Engineer: The target is vacuolar protein sorting-associated protein 9A-like, from Mesangiospermae.

Target sequence: MEGSSPSAPPLAWHHFLDRMRHPSAADLVRSIKSFVVSFSNAAPDPEKDSAAVQEFLANMEAAFRAHTLWAGSSEEELENAGEVIFLYPLQL

Starting nanobody, numbered sequentially along the chain: DVQLVESGGGLVQAGGSLRVSCAASGRTFTIAAMGWFRQAPGKEREFVAAIEWGDGNTYYADSVKGRFTISRDSAKNTVYLQMNSLKPEDTAVYYCAADTNYFGPDYGDESTYKYWGQGTQVTVSS

Folding the sequences together gives this model.
């Protein structure tokens, strides 16, 4: 069993990140970065911040489902993608 | 939760100008874009203008292009609609609305906007 040190994102996330680098995904990446910047600049409120992040992730999943690059992605892959964004910010 | 409060409505002569404002408060970091809609008596509410919060890109209904300017003051979390060359047809209640979906919504579609103000009356006399 590996220790507490994180390694790389899950394999499914690597495939997700590769698609985000495609030029047709540029608007999605811009929107994600815009939210992250706005969230980082706001005063912390853990309870209300959780609700805002959940709403953002739901909208992001809907955008990915509608995008041709993510056609055929599983429901689980799309639901997990947003959580990984905040675990692996350097991968954006 | 975001609260929106419009102000600046009133009575103005045709050809005149008026600026309406919308102040946002609460969890304003959730705002992706702000829009203005208007509803004249007996008519459906219609899109007027929108501005993206991050990039500042603006969008206008054809009926107001060249006459109306939407702008923002991010330090005050406030959006403005400068209305010039006003016509009696511009008479309506003007509503401010906030969109919290960062992923490319149709800004002209009312269902895009999660939060709405109470509206401010603009009346243009001939």
């Amino acid at each position: 069993m590996e220790g507490s040190s994180p390694s790389a994102p899950p394999l499914a996330w690597h495939h997700f990140l590769d698609r985000m680098r495609h030029p047709s995904a540029a608007d999605l990446v811009r929107s994600i970065k815009s939210f992250v910047v706005s969230f980082s600049n706001a005063a912390p409120d853990p309870e209300k911040d959780s609700a805002a992040v959940q709403e953002f992730l739901a909208n992001m999943e809907a955008a990915f489902r509608a995008h041709t690059l993510w056609a055929g992605s599983s429901e689980e892959e799309l639901e997990n993608a947003g959580e990984v964004i905040f675990l692996y910010p350097l991968q954006l | 939760d975001v609260q929106l409060v419009e102000s600046g409505g009133g009575l103005v002569q045709a050809g005149g100008s008026l600026r309406v404002s919308c102040a946002a408060s609460g969890r304003t970091f959730t705002i992706a874009a702000m829009g203005w809609f208007r509803q004249a008596p007996g008519k459906e509410r219609e899109f007027v203008a929108a501005i993206e919060w991050g990039d500042g890109n603006t969008y206008y209904a054809d009926s107001v292009k060249g006459r109306f300017t939407i702008s923002r003051d991010s330090a005050k979390n406030t959006v403005y609609l400068q209305m010039n060359s006003l016509k009696p047809e511009d008479t309506a209640v003007y509503y401010c609305a906030a969109d919290t979906n960062y992923f490319g919504p149709d800004y002209g579609d009312e269902s895009t906007y999660k939060y709405w103000g109470q509206g401010t009356q603009v009346t243009v006399s001939s």

Analyst: Every structure here is modelled, so each effect on binding is a prediction, not a measurement.

Engineer: In the model, does Y102H/F103Y, in the binder's CDR3, tighten or loosen the complex?

Analyst: It loosens the modelled complex greatly, leaving no reliable placement. In the parent sequence, Tyr102 lies against target Ser34, Phe35 and Phe56, while Phe103 fills a largely nonpolar patch including Leu28, Ile32, Met60 and Ala63. Both replacements are more polar, which may suit those surfaces poorly.

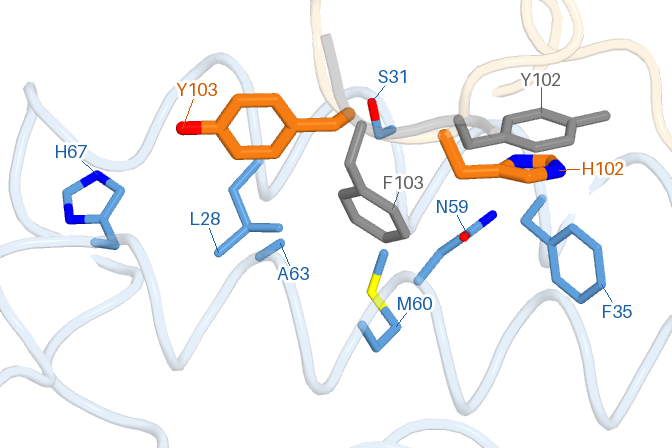
Y102H/F103Y near target Leu28, Phe35 and Met60, with old side chains gray, new ones orange and target residues blue. In every panel, a dashed line is a polar contact in that particular model; the text counts only contacts that most of the models share.

Engineer: True or false: R27G/G54R changes predicted binding very little.

Analyst: True. In CDR1, Gly27 gives up the arginine's hold on target Lys48, while in CDR2, Arg54 reaches target Ser34 and Val37. Binder Phe29 also loses target Phe35. Gains and losses may cancel, and the parent sequence stays.

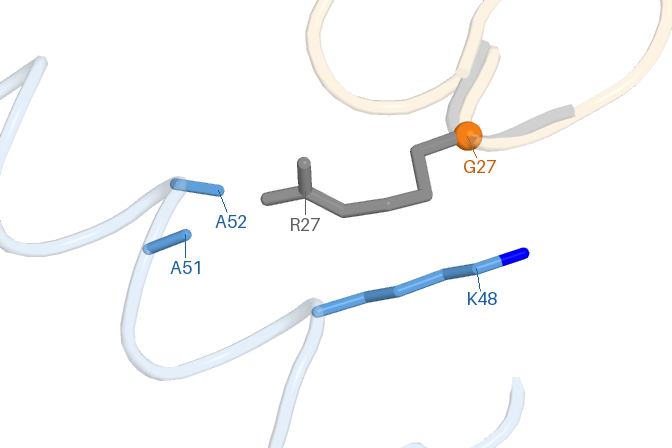
R27G beside target Lys48, Ala51 and Ala52.

Engineer: Which way does Y102W/F103Y/K114V shift predicted affinity?

Analyst: Sharply downward, with no dependable pose. Both CDR3 rings change, and valine cannot replace Lys114's salt bridge to target Glu55. F103Y recurs, so a hydroxyl in the nonpolar patch is a suspect, but nothing isolates it.

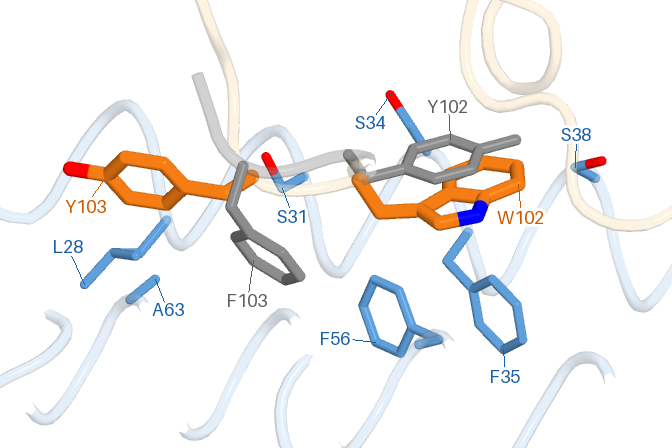
Y102W and F103Y near target Leu28, Phe35 and Phe56.

Engineer: Is the predicted effect of F29L/T30I/T100F enhancing, neutral or detrimental?

Analyst: Strongly detrimental; the model cannot place the binder with confidence. Phe29 in CDR1 normally nestles among target Phe35, Ser38, Phe39, Ala42 and Ala52, which leucine may fill less well. Its neighbor Thr30 only grazes Ala52. In CDR3, phenylalanine cannot reproduce Thr100's hydrogen bond to target Glu55.

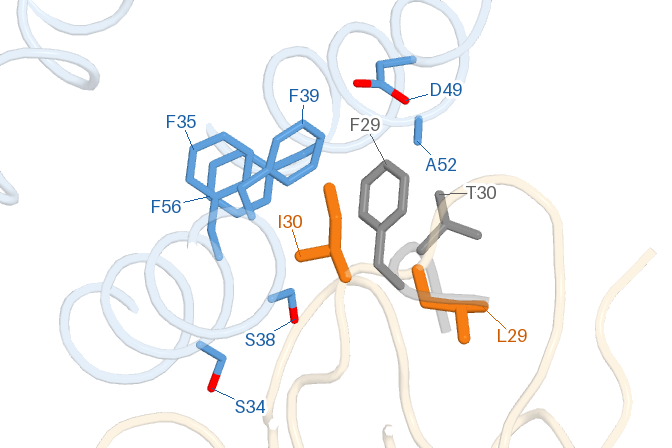
F29L and T30I near target Phe35, Phe39 and Ala52.

Engineer: Good or bad for predicted binding: F29Y/G54Q?

Analyst: Good, and this mutant becomes the parent sequence. Tyr29 keeps the ring's packing and adds a hydrogen bond to target Asp49. Where glycine hardly reached the target, Gln54 rests on its Ser34 and hydrogen-bonds to its Ser38. Either addition could explain the gain.

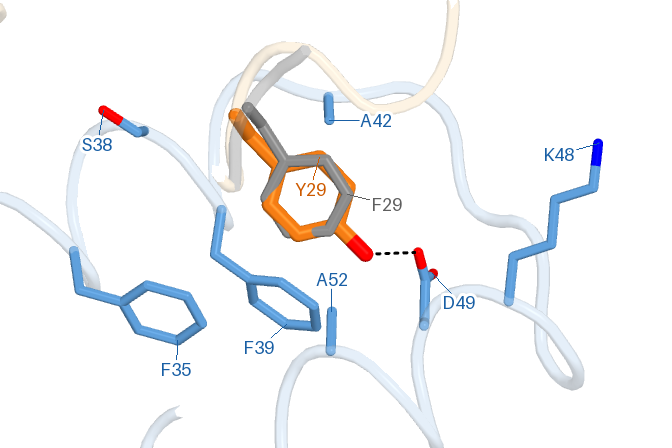
F29Y among target Phe35, Phe39 and Asp49.

Engineer: Does Y29F/Y102L tighten or loosen the modelled complex?

Analyst: It loosens it severely, and no trustworthy pose remains. Phe29 gives up the bond to target Asp49, but the starting design manages without that. The likelier cause is Leu102, which removes the ring lying against target Phe35 and Phe56.

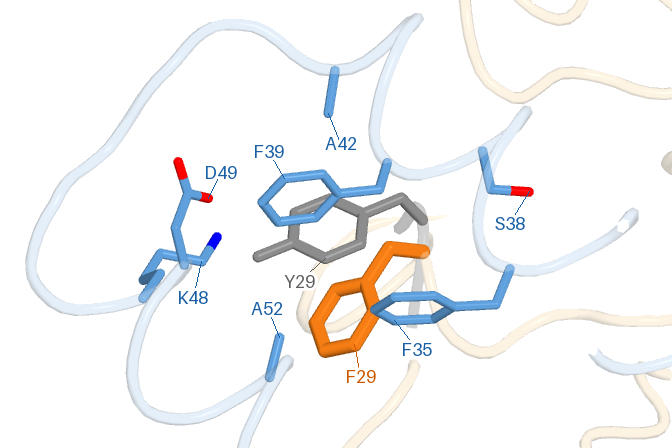
Y29F among target Phe35, Phe39 and Asp49.

Engineer: True or false: N101D/Y102F makes little difference to predicted binding.

Analyst: False; predicted binding deteriorates badly, and the placement is uncertain. Binder Asn101 rests against target Asn59, and aspartate there could be repelled by nearby target Glu55. Phe102 keeps a ring but drops the hydroxyl. The parent's contacts don't settle which matters.

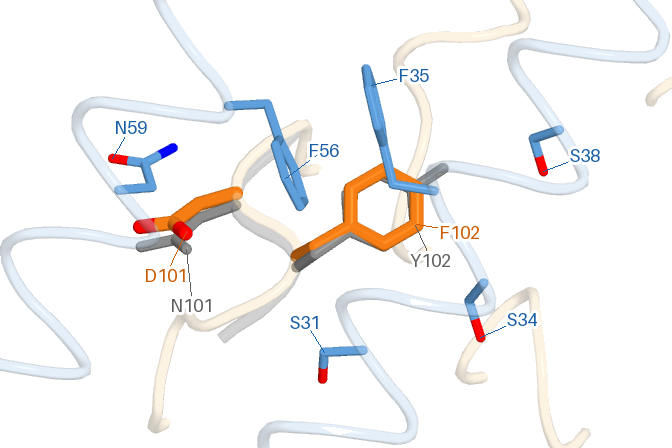
N101D/Y102F laid onto the parent's pose, near target Phe35, Phe56 and Asn59.

Engineer: In which direction does Y29E/F103H move predicted affinity?

Analyst: Far downward, without a credible pose. Glu29 swaps a ring for a negative charge beside target Asp49, and His103 offers a smaller, polar ring to target Leu28, Ile32 and Met60. Both nonpolar anchors are probably weakened.

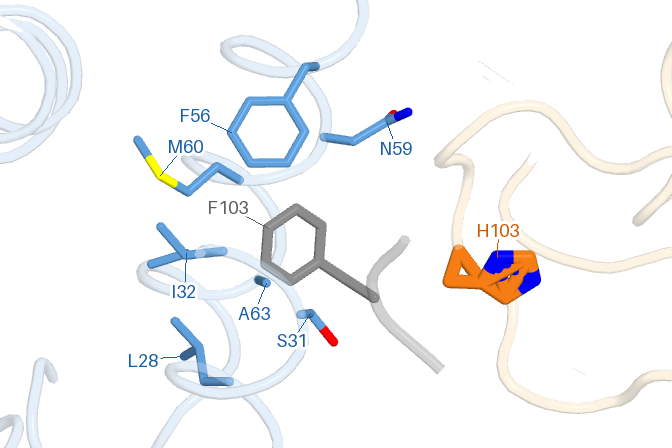
F103H laid onto the parent's pose, near target Leu28, Ile32 and Met60.

Engineer: How would you classify E52R/Y102W for predicted affinity?

Analyst: Enhancing, so both changes carry forward. In CDR2, Glu52 has no lasting contact, whereas Arg52 forms a salt bridge with target Asp27. Trp102 keeps tyrosine's packing and backbone hydrogen bond to target Ser31, and now leans on that serine too. Binder Gln54 moves from target Ser34 and Ser38 to Asp27's backbone, while binder Asp55 loses its salt bridge to target Arg30. Better charge matching and a broader ring may both help.

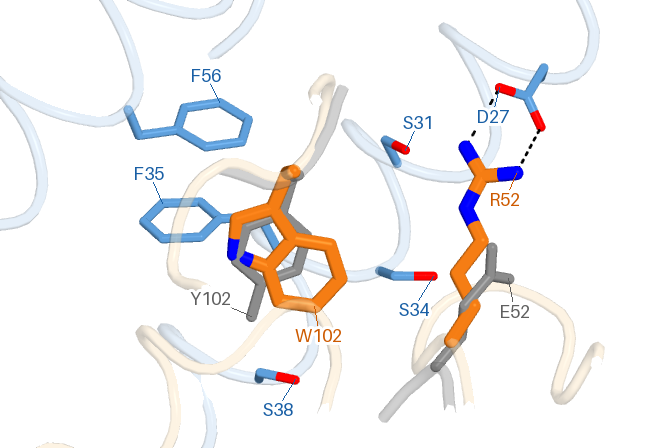
E52R/Y102W near target Asp27, Ser31, Phe35 and Phe56.

Engineer: Is Y29N/N101K good or bad for binding in the model?

Analyst: Very bad. Asn29 touches target Ala42 and bonds to Ser38 through its backbone, but abandons Phe35, Phe39 and Asp49. Lys101 only brushes target Asn59, and binder Arg52 loses its salt bridge. A small polar side chain seems a poor substitute for the ring.

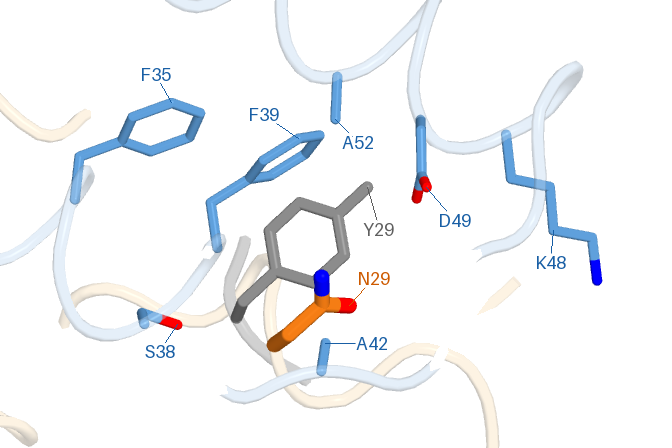
Y29N near target Phe35, Ser38, Phe39 and Ala42.

Engineer: Is the modelled complex tighter or looser with Y29K/T30P?

Analyst: Much looser. Lys29 gains a salt bridge to target Asp49 and a hydrogen bond to Ala43's backbone, but leaves Phe35, Ser38 and Ala52. Pro30, like threonine, scarcely meets target Ala52 and may constrain CDR1. Charge pairing apparently cannot offset the lost ring, the proline, or both.

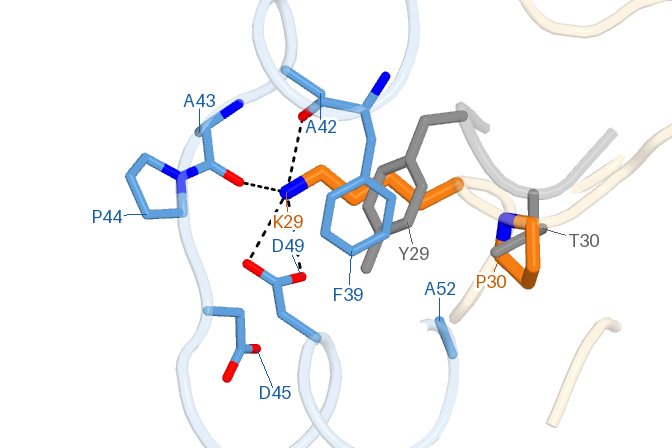
Y29K/T30P near target Phe39, Ala43, Asp49 and Ala52.

Engineer: True or false: Y29F/T30Q/P105T leaves predicted binding about the same.

Analyst: False; predicted binding improves, making this the parent sequence. Phe29 trades its hydrogen bond to target Asp49 for packing there, and its backbone bonds to Ser38. Gln30 settles against target Ala52. Position 105 has no stable contact before or after, but might reshape CDR3, where Asn101 gains a hydrogen bond to target Asn59 and Trp102 packs against Ser38 instead of Ser31. No single change can take the credit.

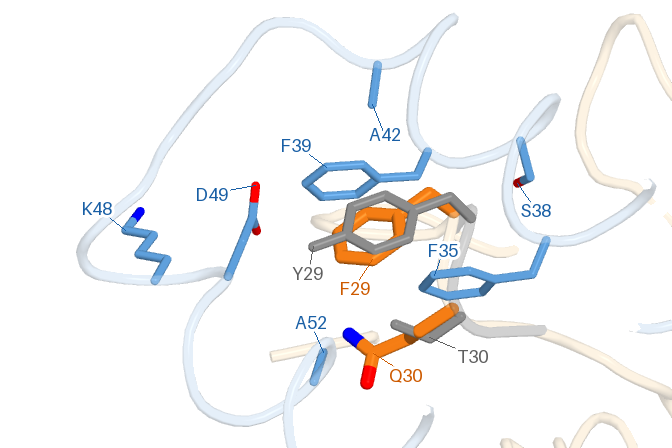
Y29F and T30Q near target Ser38, Asp49 and Ala52.

Engineer: Does F29L/T100N send predicted affinity up or down?

Analyst: Steeply down. Asn100 preserves threonine's hydrogen bond to target Glu55. Leu29 still touches target Phe35 and Phe39, but loses Ala42, Asp49 and the backbone bond to Ser38. That suggests this position needs a ring's size and shape as well as nonpolar character.

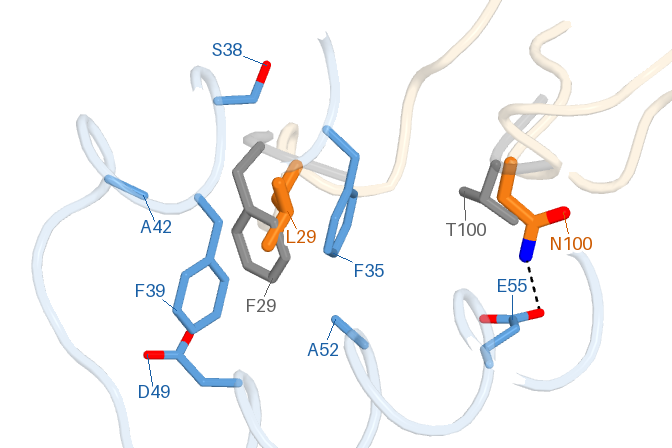
F29L/T100N near target Phe35, Phe39, Ala42 and Glu55.

Engineer: Enhancing, neutral or detrimental in the model: D55Y/F103T?

Analyst: Highly detrimental, and the binder adopts a different pose. Tyr55 removes a negative charge from beside target Asp27, but neither it nor Thr103 keeps a steady contact. Threonine is probably too small and polar for the patch Phe103 fills.

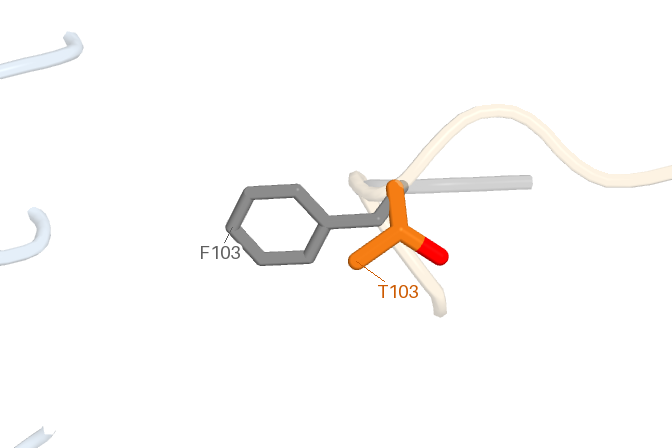
F103T with the parent binder laid onto the new pose, where no target residue is close enough to draw.

Engineer: Is R27I/D55Y good or bad for predicted binding?

Analyst: Bad. Binder Arg27 in this parent bonds to target Ala43's backbone and forms a salt bridge with Asp49; isoleucine merely leans on Lys48. Tyr55 gains packing on target Arg30 and a hydrogen bond to Ser34, but binder Arg52 and Gln54 both let go of target Asp27. The polar losses seem to outweigh the gains.

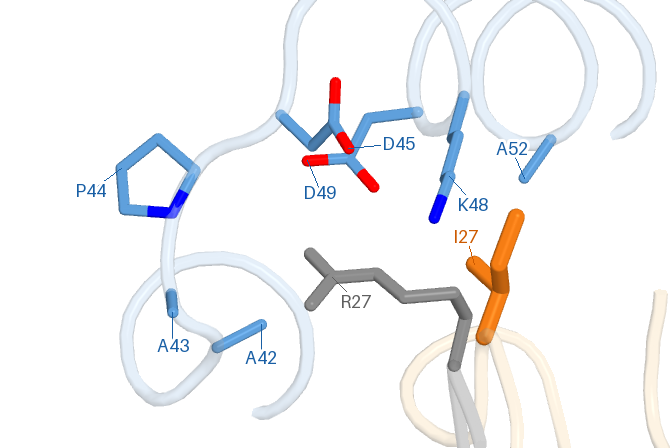
R27I near target Ala43, Lys48 and Asp49.

Engineer: Does the model show R27V/F29G tightening or loosening the complex?

Analyst: Loosening it drastically, with no convincing placement. Valine cannot form Arg27's salt bridge to target Asp49, and glycine leaves nothing to pack against target Phe35 and Phe39. CDR1 probably loses most of its grip.

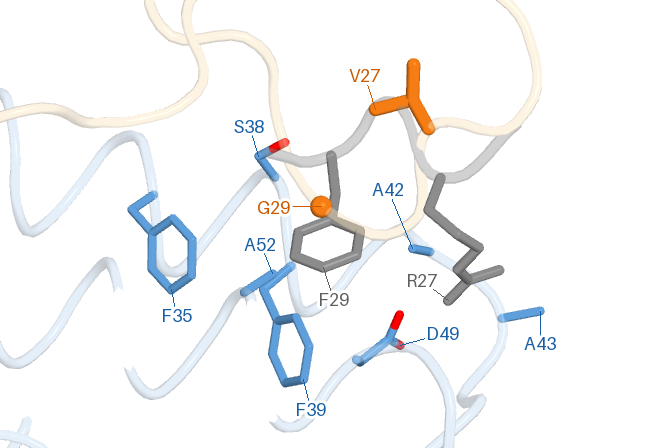
R27V/F29G laid onto the parent's pose, near target Phe35, Phe39 and Asp49.

Engineer: True or false: R27A/R52K/T100V hardly affects predicted binding.

Analyst: False; predicted binding falls a long way. Ala27 loses target Ala43 and Asp49. Lys52 keeps the positive charge but not the salt bridge to target Asp27, perhaps lacking arginine's reach. Val100 has no hydroxyl for target Glu55, and binder Gln54 also loses hydrogen bonds. The blame cannot be divided.

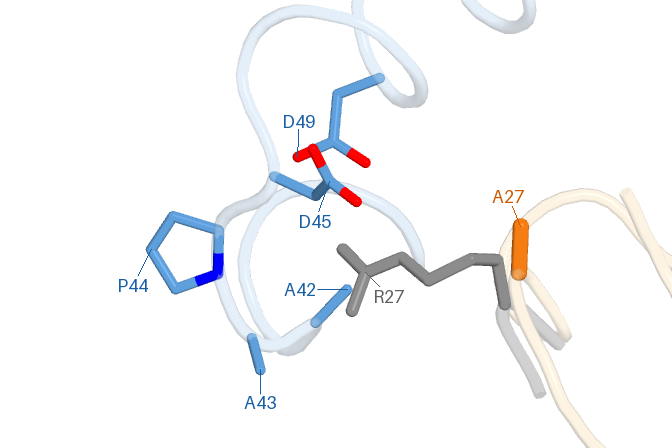
R27A near target Ala43, Asp45 and Asp49.

Engineer: Which way does F29Y/N101S shift the expected affinity?

Analyst: Downward. Tyr29 regains the hydrogen bond to target Asp49 but loses the backbone bond to Ser38. Ser101 holds target Asn59 only through its backbone, without asparagine's packing, and binder Gln54 loses bonds to target Asp27 and Ser31. Tyr29 serves well in earlier parents, so the shorter serine is the likelier cause, though it is not isolated.

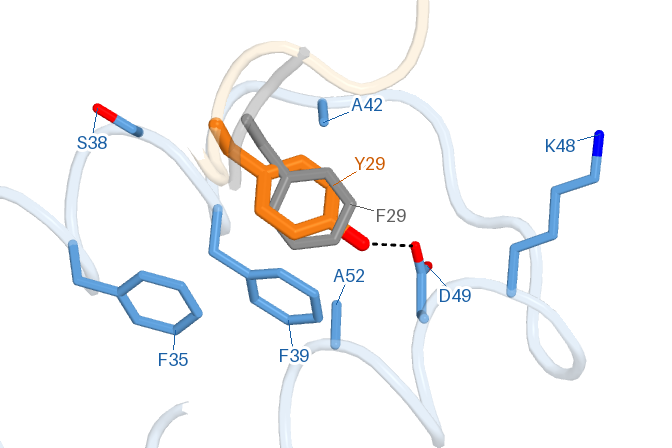
F29Y near target Phe35, Ser38, Phe39 and Asp49.

Engineer: Which design is best overall?

Analyst: The one carrying T30Q/E52R/G54Q/Y102W/P105T relative to the start. It is predicted to bind far better, with a confidently modelled interface.

Its sequence: DVQLVESGGGLVQAGGSLRVSCAASGRTFQIAAMGWFRQAPGKEREFVAAIRWQDGNTYYADSVKGRFTISRDSAKNTVYLQMNSLKPEDTAVYYCAADTNWFGTDYGDESTYKYWGQGTQVTVSS

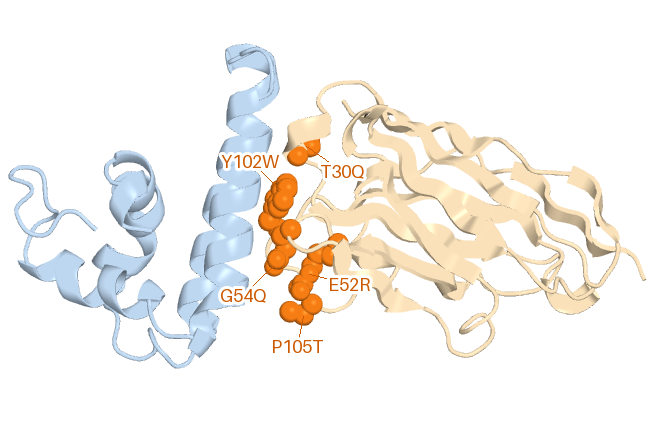
The whole final complex, with the target pale blue, the binder pale orange and side chains that differ from the start as orange spheres.

Engineer: What does this target want from a binder?

Analyst: The predictions favor aromatic anchors on its helices: phenylalanine or tyrosine at binder position 29 against target Phe35 and Phe39, tryptophan or tyrosine at 102 against target Phe35 and Phe56, and phenylalanine at 103 against target Leu28, Ile32 and Met60.

Around those, they favor polar partners. Binder Arg27 pairs with target Asp49, Arg52 with target Asp27, and Lys114 and Thr100 with target Glu55. Binder Gln54 hydrogen-bonds to target Asp27, Arg30 and Ser31, and binder Asn101 to target Asn59.

They disfavor replacing the ring at 29 or 102 with a smaller side chain, adding polarity at 103, swapping out Asn101, and stripping the partners of the target's acidic residues. Since every mutant combines changes, these preferences are inferred from patterns across mutants.